# Nanobody variants at a helix and loop surface of L-rhamnose mutarotase

The nanobody covered a mixed surface of L-rhamnose mutarotase, where helices bearing charged and nonpolar side chains met short strands and a long loop rich in glycine and alanine. All structures were computed, and each effect came from comparing how predicted interfaces rated, not from measurement.

Target sequence: MERVCFLLRVRADRLDEYRERHRAVWSEMREALVECGWGNYTLFLRADGLLVGYLECEDFAAAQRCMEARAVNARWQAEMAPFFELPTGDRPGSDPAAPGRGAEEAAGTVFERLEEVFHLA

Starting nanobody: QLQLVETGGGLVKPGGSLRLSCVVSGFFLFFYRMAWVRQAPGKELEWVSSIIAMRGRTYYEDSVKGRFTISTDNAKNTLYLQMSSLKPEDTAVYYCARFSIESPEFDYWGQGTQVTVSS

Predicted complex (target, then binder):
């Protein structure tokens, strides 16, 4: 069991539409998430556009790969991509996931994940 | 159908510039770590540069730092490599590639575009 918490940023000028789109997430998308093991999947949105995602799964890399194999995921990503704000500036440096380099985060992961510092069952 | 299509290669003199493009379909590159890799004749694949668009992070192999710039255009779902100050040792087939979610290996790449740096 993994508990996953991650951050994204929604464009400030698209917040109301983003909320509206998530009131009626496609049934096919909801089914795919359940089938791919995205448990208690919850998105929280702060008024300035900070998006906090939370989920529980057995293996987050596998859960992501499962969704990647679903055609509905590609269609949903096409609908959602315009809502996200590009990060400020490029930050050059050595890629920790590059072959033969230290990789402190899971290879291939793009989410800014937060460290779990406390859990009460 | 997942596709990565590279264009923009060609013949250029040392010191010249080229911009490579990789048009992606079947997934949105914003959600994936993407890379440029290259293969010179008779050599192994070499990682050149990578980008995590979602996190605003770019990375470069030491020999191309300051000469190459990786970027994306999210609206066009396109990855770019701006190459300048090209050297004969940059001659290679350049591939656009996507990192695997599971490992630091690539799971998809295109057919490549030839860059030749020669007088």
């Amino acid at each position: 069991m993994e508990r996953v918490c991650f951050l994204l940023r929604v464009r400030a000028d698209r917040l109301d539409e983003y909320r509206e789109r998530h009131r009626a997430v496609w049934s096919e998308m909801r089914e795919a998430l359940v089938e791919c093991g995205w448990g208690n999947y919850t998105l929280f949105l702060r008024a300035d556009g900070l998006l906090v995602g939370y989920l529980e799964c057995e293996d987050f890399a596998a859960a992501q790969r499962c969704m990647e194999a679903r055609a509905v995921n590609a269609r949903w990503q096409a609908e959602m991509a315009p809502f996200f704000e590009l990060p400020t500036g490029d930050r050059p440096g050595s890629d920790p996931a590059a072959p033969g380099r230290g990789a402190e985060e899971a290879a291939g992961t793009v989410f800014e994940r937060l460290e779990e510092v406390f859990h009460l069952a | 159908q997942l596709q990565l299509v590279e264009t923009g290669g060609g013949l250029v003199k040392p010191g010249g510039s080229l911009r490579l493009s990789c048009v992606v379909s079947g997934f949105f590159l914003f959600f994936y770590r993407m890379a440029w890799v290259r293969q010179a004749p008779g050599k192994e694949l070499e990682w050149v540069s990578s980008i995590i668009a979602m996190r605003g992070r770019t990375y470069y192999e030491d020999s191309v730092k300051g000469r190459f710039t990786i970027s994306t255009d999210n609206a066009k779902n396109t990855l770019y490599l701006q190459m300048s100050s090209l050297k004969p040792e940059d001659t290679a087939v350049y591939y656009c590639a996507r990192f695997s979610i599971e490992s630091p290996e690539f799971d998809y790449w295109g057919q490549g575009t030839q860059v030749t740096v020669s007088s």

Numbering ran sequentially along each chain, without an antibody scheme. Each trial mutated the baseline, the best nanobody up to that point, which was replaced only when a variant outranked it.

## The helical face and CDR2

Trial 1, G56T+R98N, changed a glycine that grazed target P87 and G89 and an arginine that formed a salt bridge with target E68. The pair was predicted to diminish binding sharply. No reliable pose emerged, but losing the charge opposite E68 was a plausible cause.

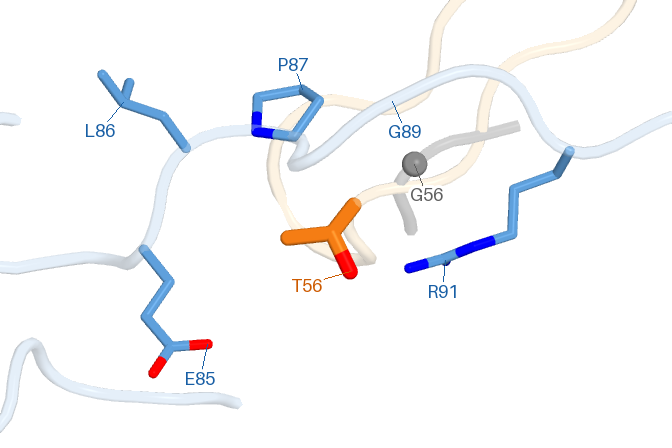
G56T near target P87, G89 and R91, with the old residue gray, the new one orange and the target's residues blue. These views use one predicted model apiece and draw its polar contacts as dashes; only those that persist from model to model count as bonds in the text.

In trial 2, I101P+E102D altered CDR3, where I101 lay against target A61 and Q64, and E102 paired with target R65. Predicted binding diminished, and the pose was uncertain. Proline may have distorted the loop, while aspartate offered less reach.

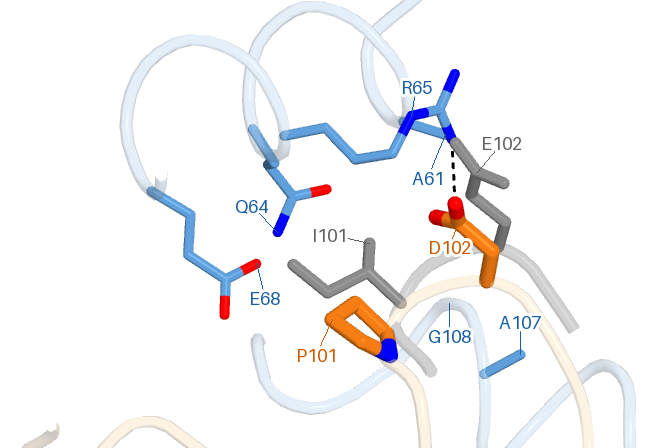
I101P+E102D beside target A61, Q64 and R65.

Trial 3 introduced M54I+S100E. M54 had rested on target L8, V110 and F111, while S100 brushed target A107 and G108. The mutations were predicted to boost binding, and both entered the baseline. In a shifted pose, I54 met target L8 and F84, E100 approached target R65, and binder E102 exchanged its R65 salt bridge for a hydrogen bond to target Q64. Branched isoleucine may have suited the nonpolar patch, although neither mutation was tested alone.

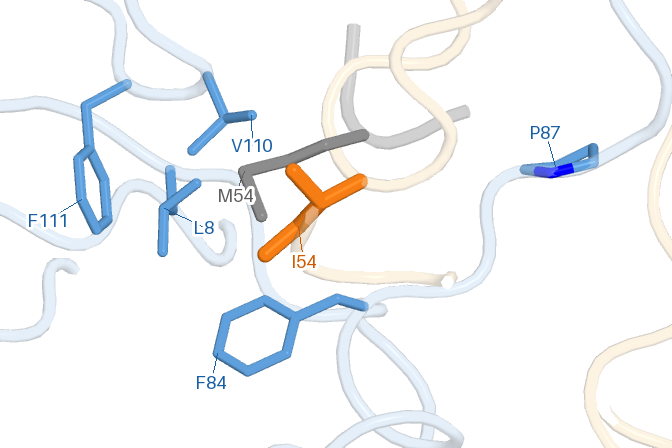
M54I among target L8, F84, V110 and F111.

R55D+R57Q, in trial 4, replaced two arginines, the first lying along target V110, F111 and E112 and the second against target G93. Binding was expected to diminish greatly. The nanobody could not be placed reliably, though repulsion between D55 and target E112 was one possible explanation.

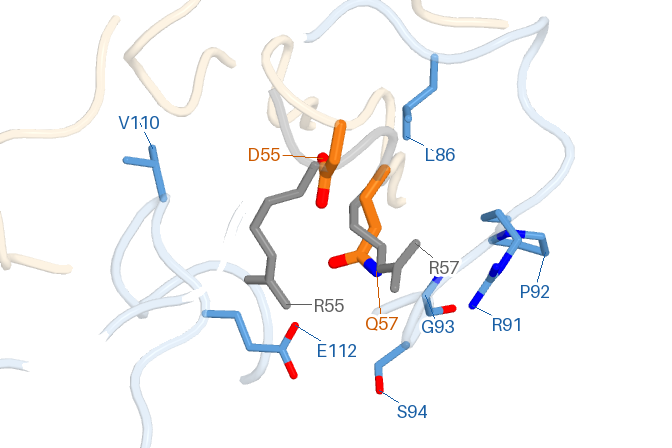
R55D+R57Q laid onto the earlier design's pose, near target G93, V110 and E112.

Trial 5, F30I+R98E, exchanged a ring touching target A81, F84 and E85, along with the arginine paired with target E68. This greatly diminished predicted binding and left no dependable pose. An acid facing E68 would probably be repelled, and isoleucine may have covered less of the helix.

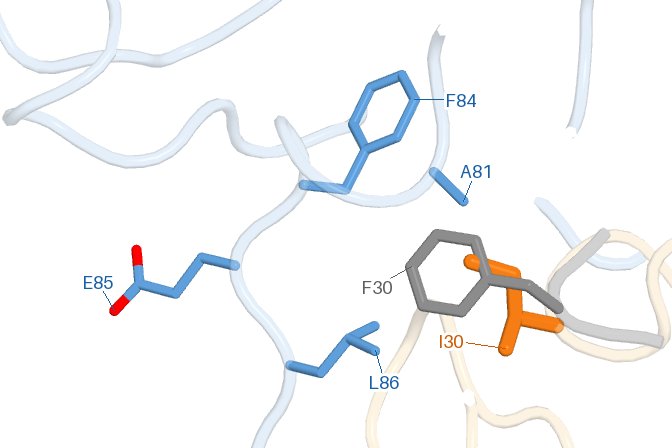
F30I beside target A81, F84 and E85.

Before trial 6, F31L+E102H, F31 contacted target Q77 and A81, while E102 hydrogen-bonded to target Q64 and T109 and paired with target R113. The variant was predicted to diminish binding. Its placement was doubtful, but histidine could hardly have preserved the salt bridge.

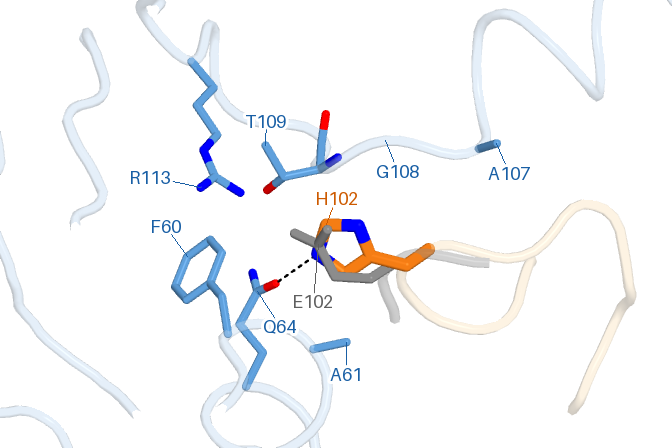
E102H near target Q64, T109 and R113.

Trial 7 combined R55Y+I101P, at the arginine along target V110 to E112 and the isoleucine now against target Q64, R65 and E68. Modelled binding diminished steeply, without a trustworthy pose. Both variants containing P101 had fared poorly, suggesting that CDR3 did not tolerate its rigid backbone.

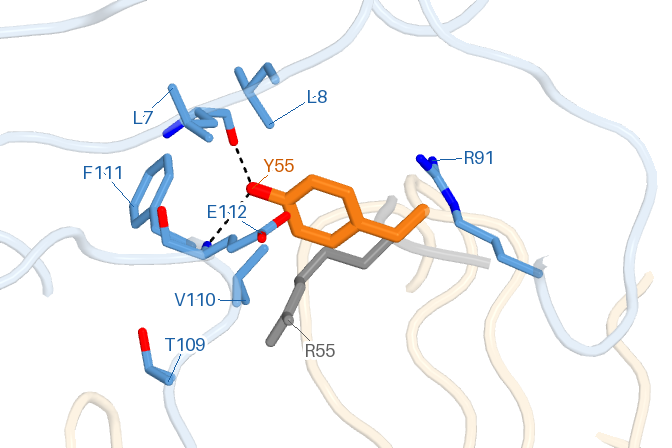
R55Y beside target V110, F111 and E112.

## The long target loop and its borders

In trial 8, Y32N+R33K changed a tyrosine resting on target E68 and an arginine hydrogen-bonded to the target backbone at A106, A107 and G108. A boost in binding was predicted, and the pair was carried forward. N32 only skimmed E68, whereas K33 bonded to the backbone of target E105 and touched G108. Binder F99 also gained contact with target G108, and binder E102 and S103 formed backbone hydrogen bonds to it. The smaller side chains may have let CDR3 settle against this loop.

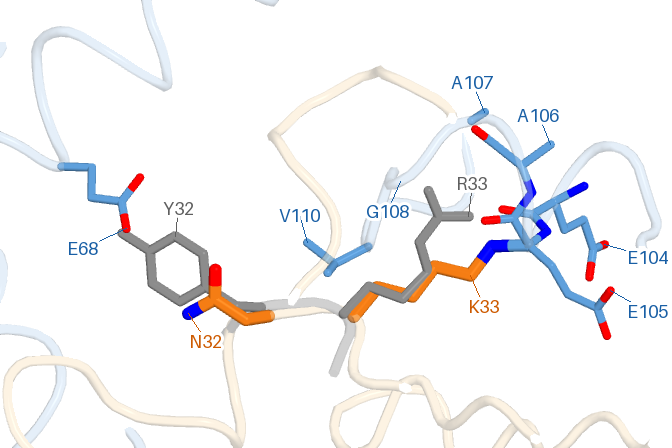
Y32N+R33K near target E68, E105 and G108.

Trial 9, A53H+S103T, involved an alanine without a stable target contact and a serine whose backbone bonded to target A107 and G108. The mutations were predicted to diminish binding. The pose moved, H53 found no steady partner, and T103 retained only a glancing contact. Threonine's branching may have disturbed the backbone pairing.

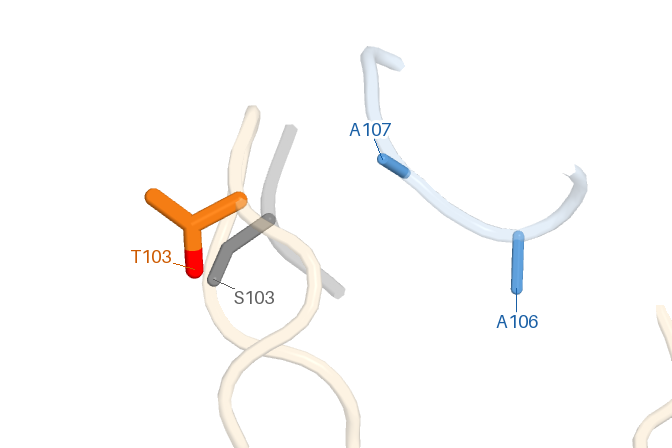
S103T beside target A106 and A107.

K33R+I52Y followed in trial 10, replacing the lysine at target E105 and G108 and an isoleucine on target V110. Computed binding diminished. Both new residues hydrogen-bonded to the backbone of target A106, yet binder F99 and S103 lost their hold on target G108. As trial 8 had suggested, bulk here might interfere with CDR3.

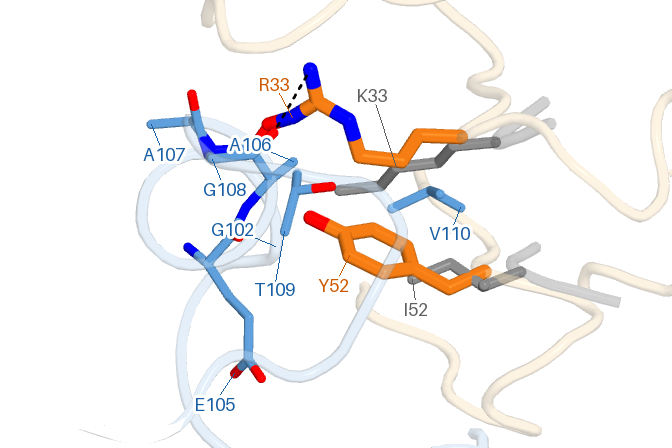
K33R+I52Y near target A106, G108 and V110.

Trial 11 made R55K+T58V, where R55 had lain on target F111 and E112, and T58 had grazed target S94 and P96. The prediction was for diminished binding. K55 gained a salt bridge to target E105 but left F111, and V58 made little contact. Binder E102 and S103 lost their backbone bonds to target G108, which perhaps outweighed the new charge pair.

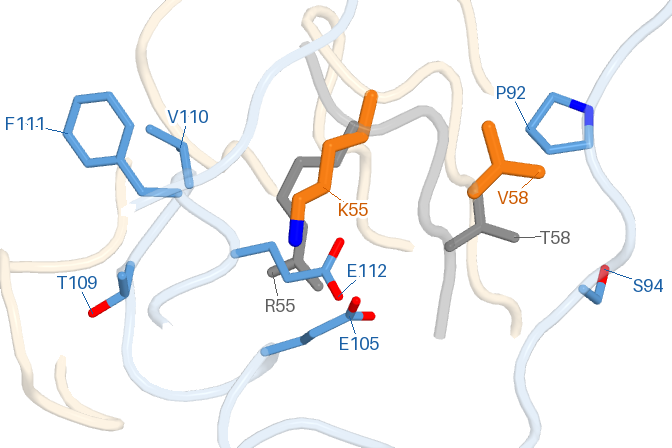
R55K+T58V near target S94, E105, F111 and E112.

## The helical face and adjoining loops

In trial 12, R98Y+P104F placed aromatic rings at the salt bridge to target E68 and at a proline lightly touching target A106 and A107. Binding was predicted to diminish severely, and no credible pose resulted. Asparagine, glutamate and tyrosine at binder position 98 had all accompanied large losses, implicating the salt bridge, although each came with a second mutation.

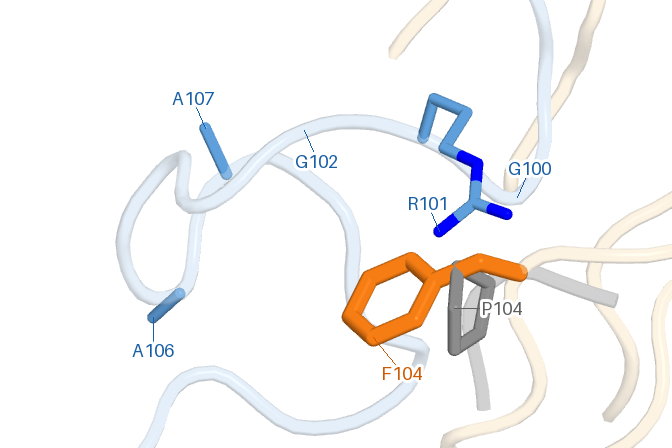
P104F near target G102, A106 and A107.

Trial 13, F31W+R55F, enlarged the ring on target Q77 and A81 and replaced the arginine on target F111 and E112. Together they were expected to diminish binding markedly. With the pose unresolved, crowding by tryptophan and loss of arginine's polar tip remained conjectures.

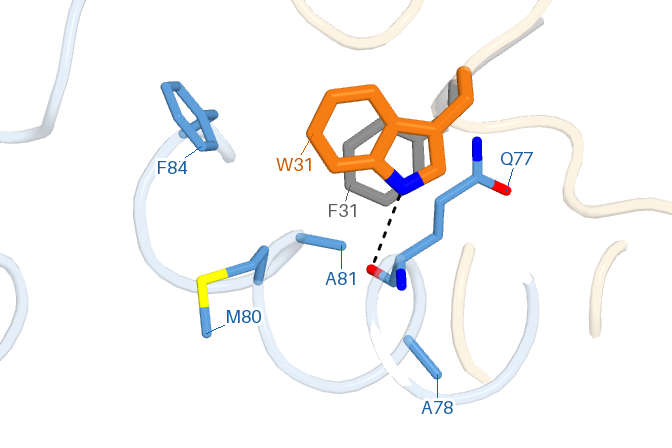
F31W beside target Q77, A81 and F84.

F30Y+E102D, in trial 14, modified the ring against target A81 and F84 and the glutamate bonded to target Q64, T109 and G108. Predicted binding diminished greatly. Y30 added hydrogen bonds to the target backbone at F84 and E85, but D102 kept only its T109 bond and its contact with target A61. Binder R57 also came near the like charge of target R91. The shorter acid probably could not span helix and loop.

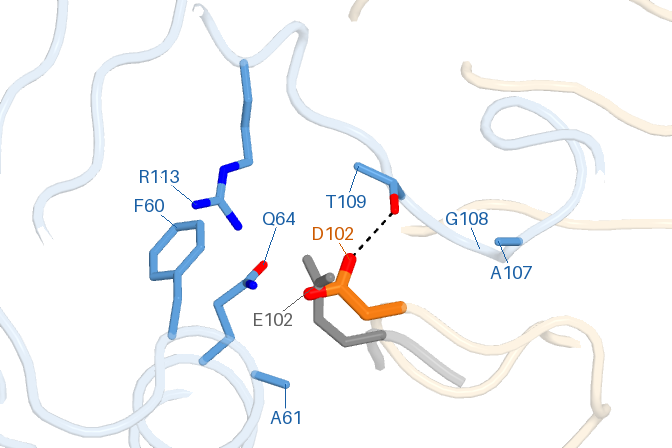
E102D among target Q64, G108, T109 and R113.

Trial 15 tested K33Y+A53W, at the lysine contacting target E105 and G108 and the alanine lacking a steady partner. Binding was computed to diminish sharply. No pose was firm enough to explain why, although two large rings may have crowded the interface.

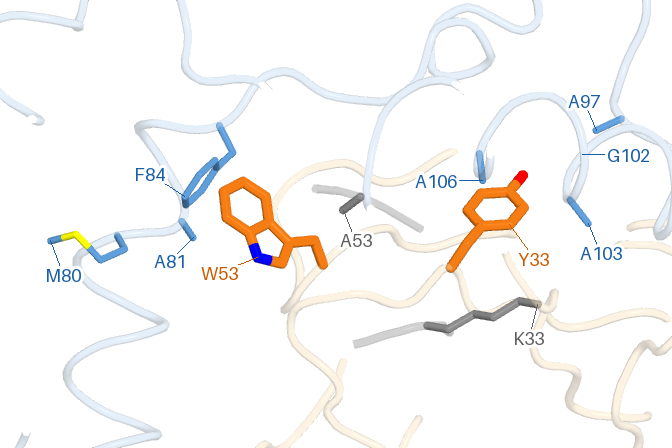
K33Y+A53W with target F84, A97 and A106.

In trial 16, N32R+T58V changed two residues with only faint contacts, N32 near target E68 and V110, and T58 near target S94 and P96. The pair was predicted to boost binding and joined the baseline. The pose shifted, R32 formed a salt bridge with target E68, and V58 met target T88, although the hydrogen bonds from K33 to target E105 and from S103 to target G108 disappeared. A second positive charge at E68 was the likelier benefit, since V58 had also appeared in trial 11, but neither effect was isolated.

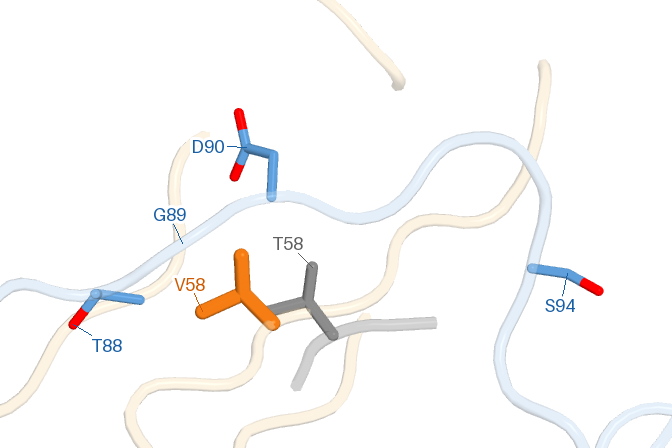
T58V near target T88, G89 and S94.

Trial 17, I52W+V58H, replaced the aliphatic residues lying on target V110 and T88, respectively. It was predicted to diminish binding greatly. W52 hydrogen-bonded to target T109, and H58 to target T88 and R91, but binder R55 lost target F111, and binder F99 and S103 lost target A107. As with tyrosine, a ring at position 52 may have gained bonds at its neighbours' expense.

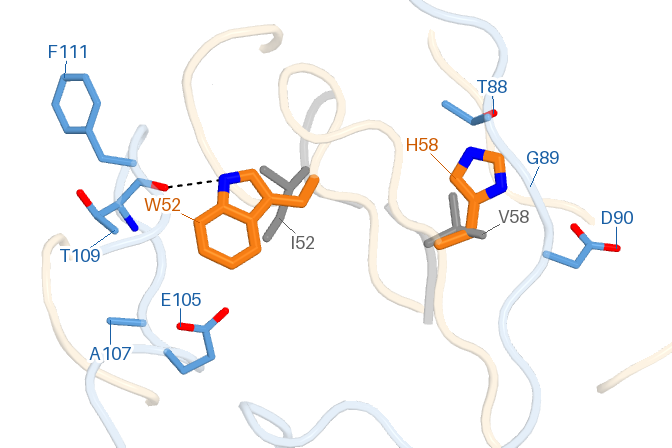
I52W+V58H near target T88, A107, T109 and F111.

## The resulting interface

The best design came from trial 16 and carried Y32R+R33K+M54I+T58V+S100E relative to the start. Together these mutations were predicted to boost binding greatly, with moderate confidence in the modelled interface.

Final nanobody: QLQLVETGGGLVKPGGSLRLSCVVSGFFLFFRKMAWVRQAPGKELEWVSSIIAIRGRVYYEDSVKGRFTISTDNAKNTLYLQMSSLKPEDTAVYYCARFEIESPEFDYWGQGTQVTVSS

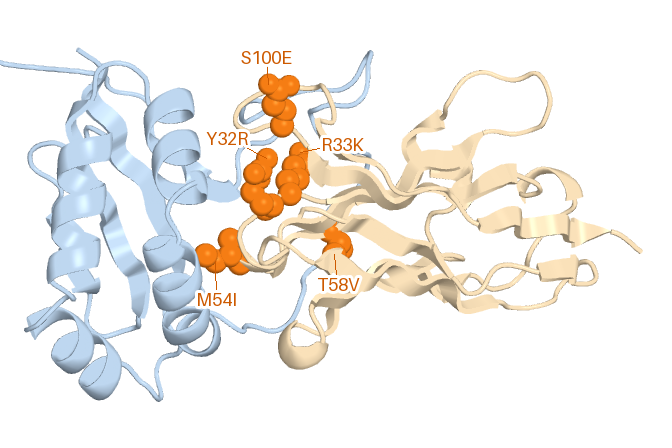
The final complex, with the target pale blue, the binder pale orange and side chains differing from the start as orange spheres.

The predictions favored complementary charges on the helical face, with binder R32 and R98 at target E68 and binder E100 at target R65. Nearby, they favored I101 against the helix and a full-length glutamate at binder position 102, reaching target Q64, T109 and R113. Binder F28, F30 and F31 covered the target from A74 to E85, while aliphatic I52 and I54 met target V110, L8 and F84. Arginine was preferred at binder position 55, beside target E105, F111 and E112, and binder K33, F99 and S103 held the target loop at A107 and G108.

Although mutations were only compared in pairs, the predictions argued against replacing binder R98, R55, F30 or F31, shortening E102, placing proline at 101, or adding rings at 52 and 53. New hydrogen bonds generally did not compensate when a bulkier residue came at the cost of CDR3's contacts with the target loop.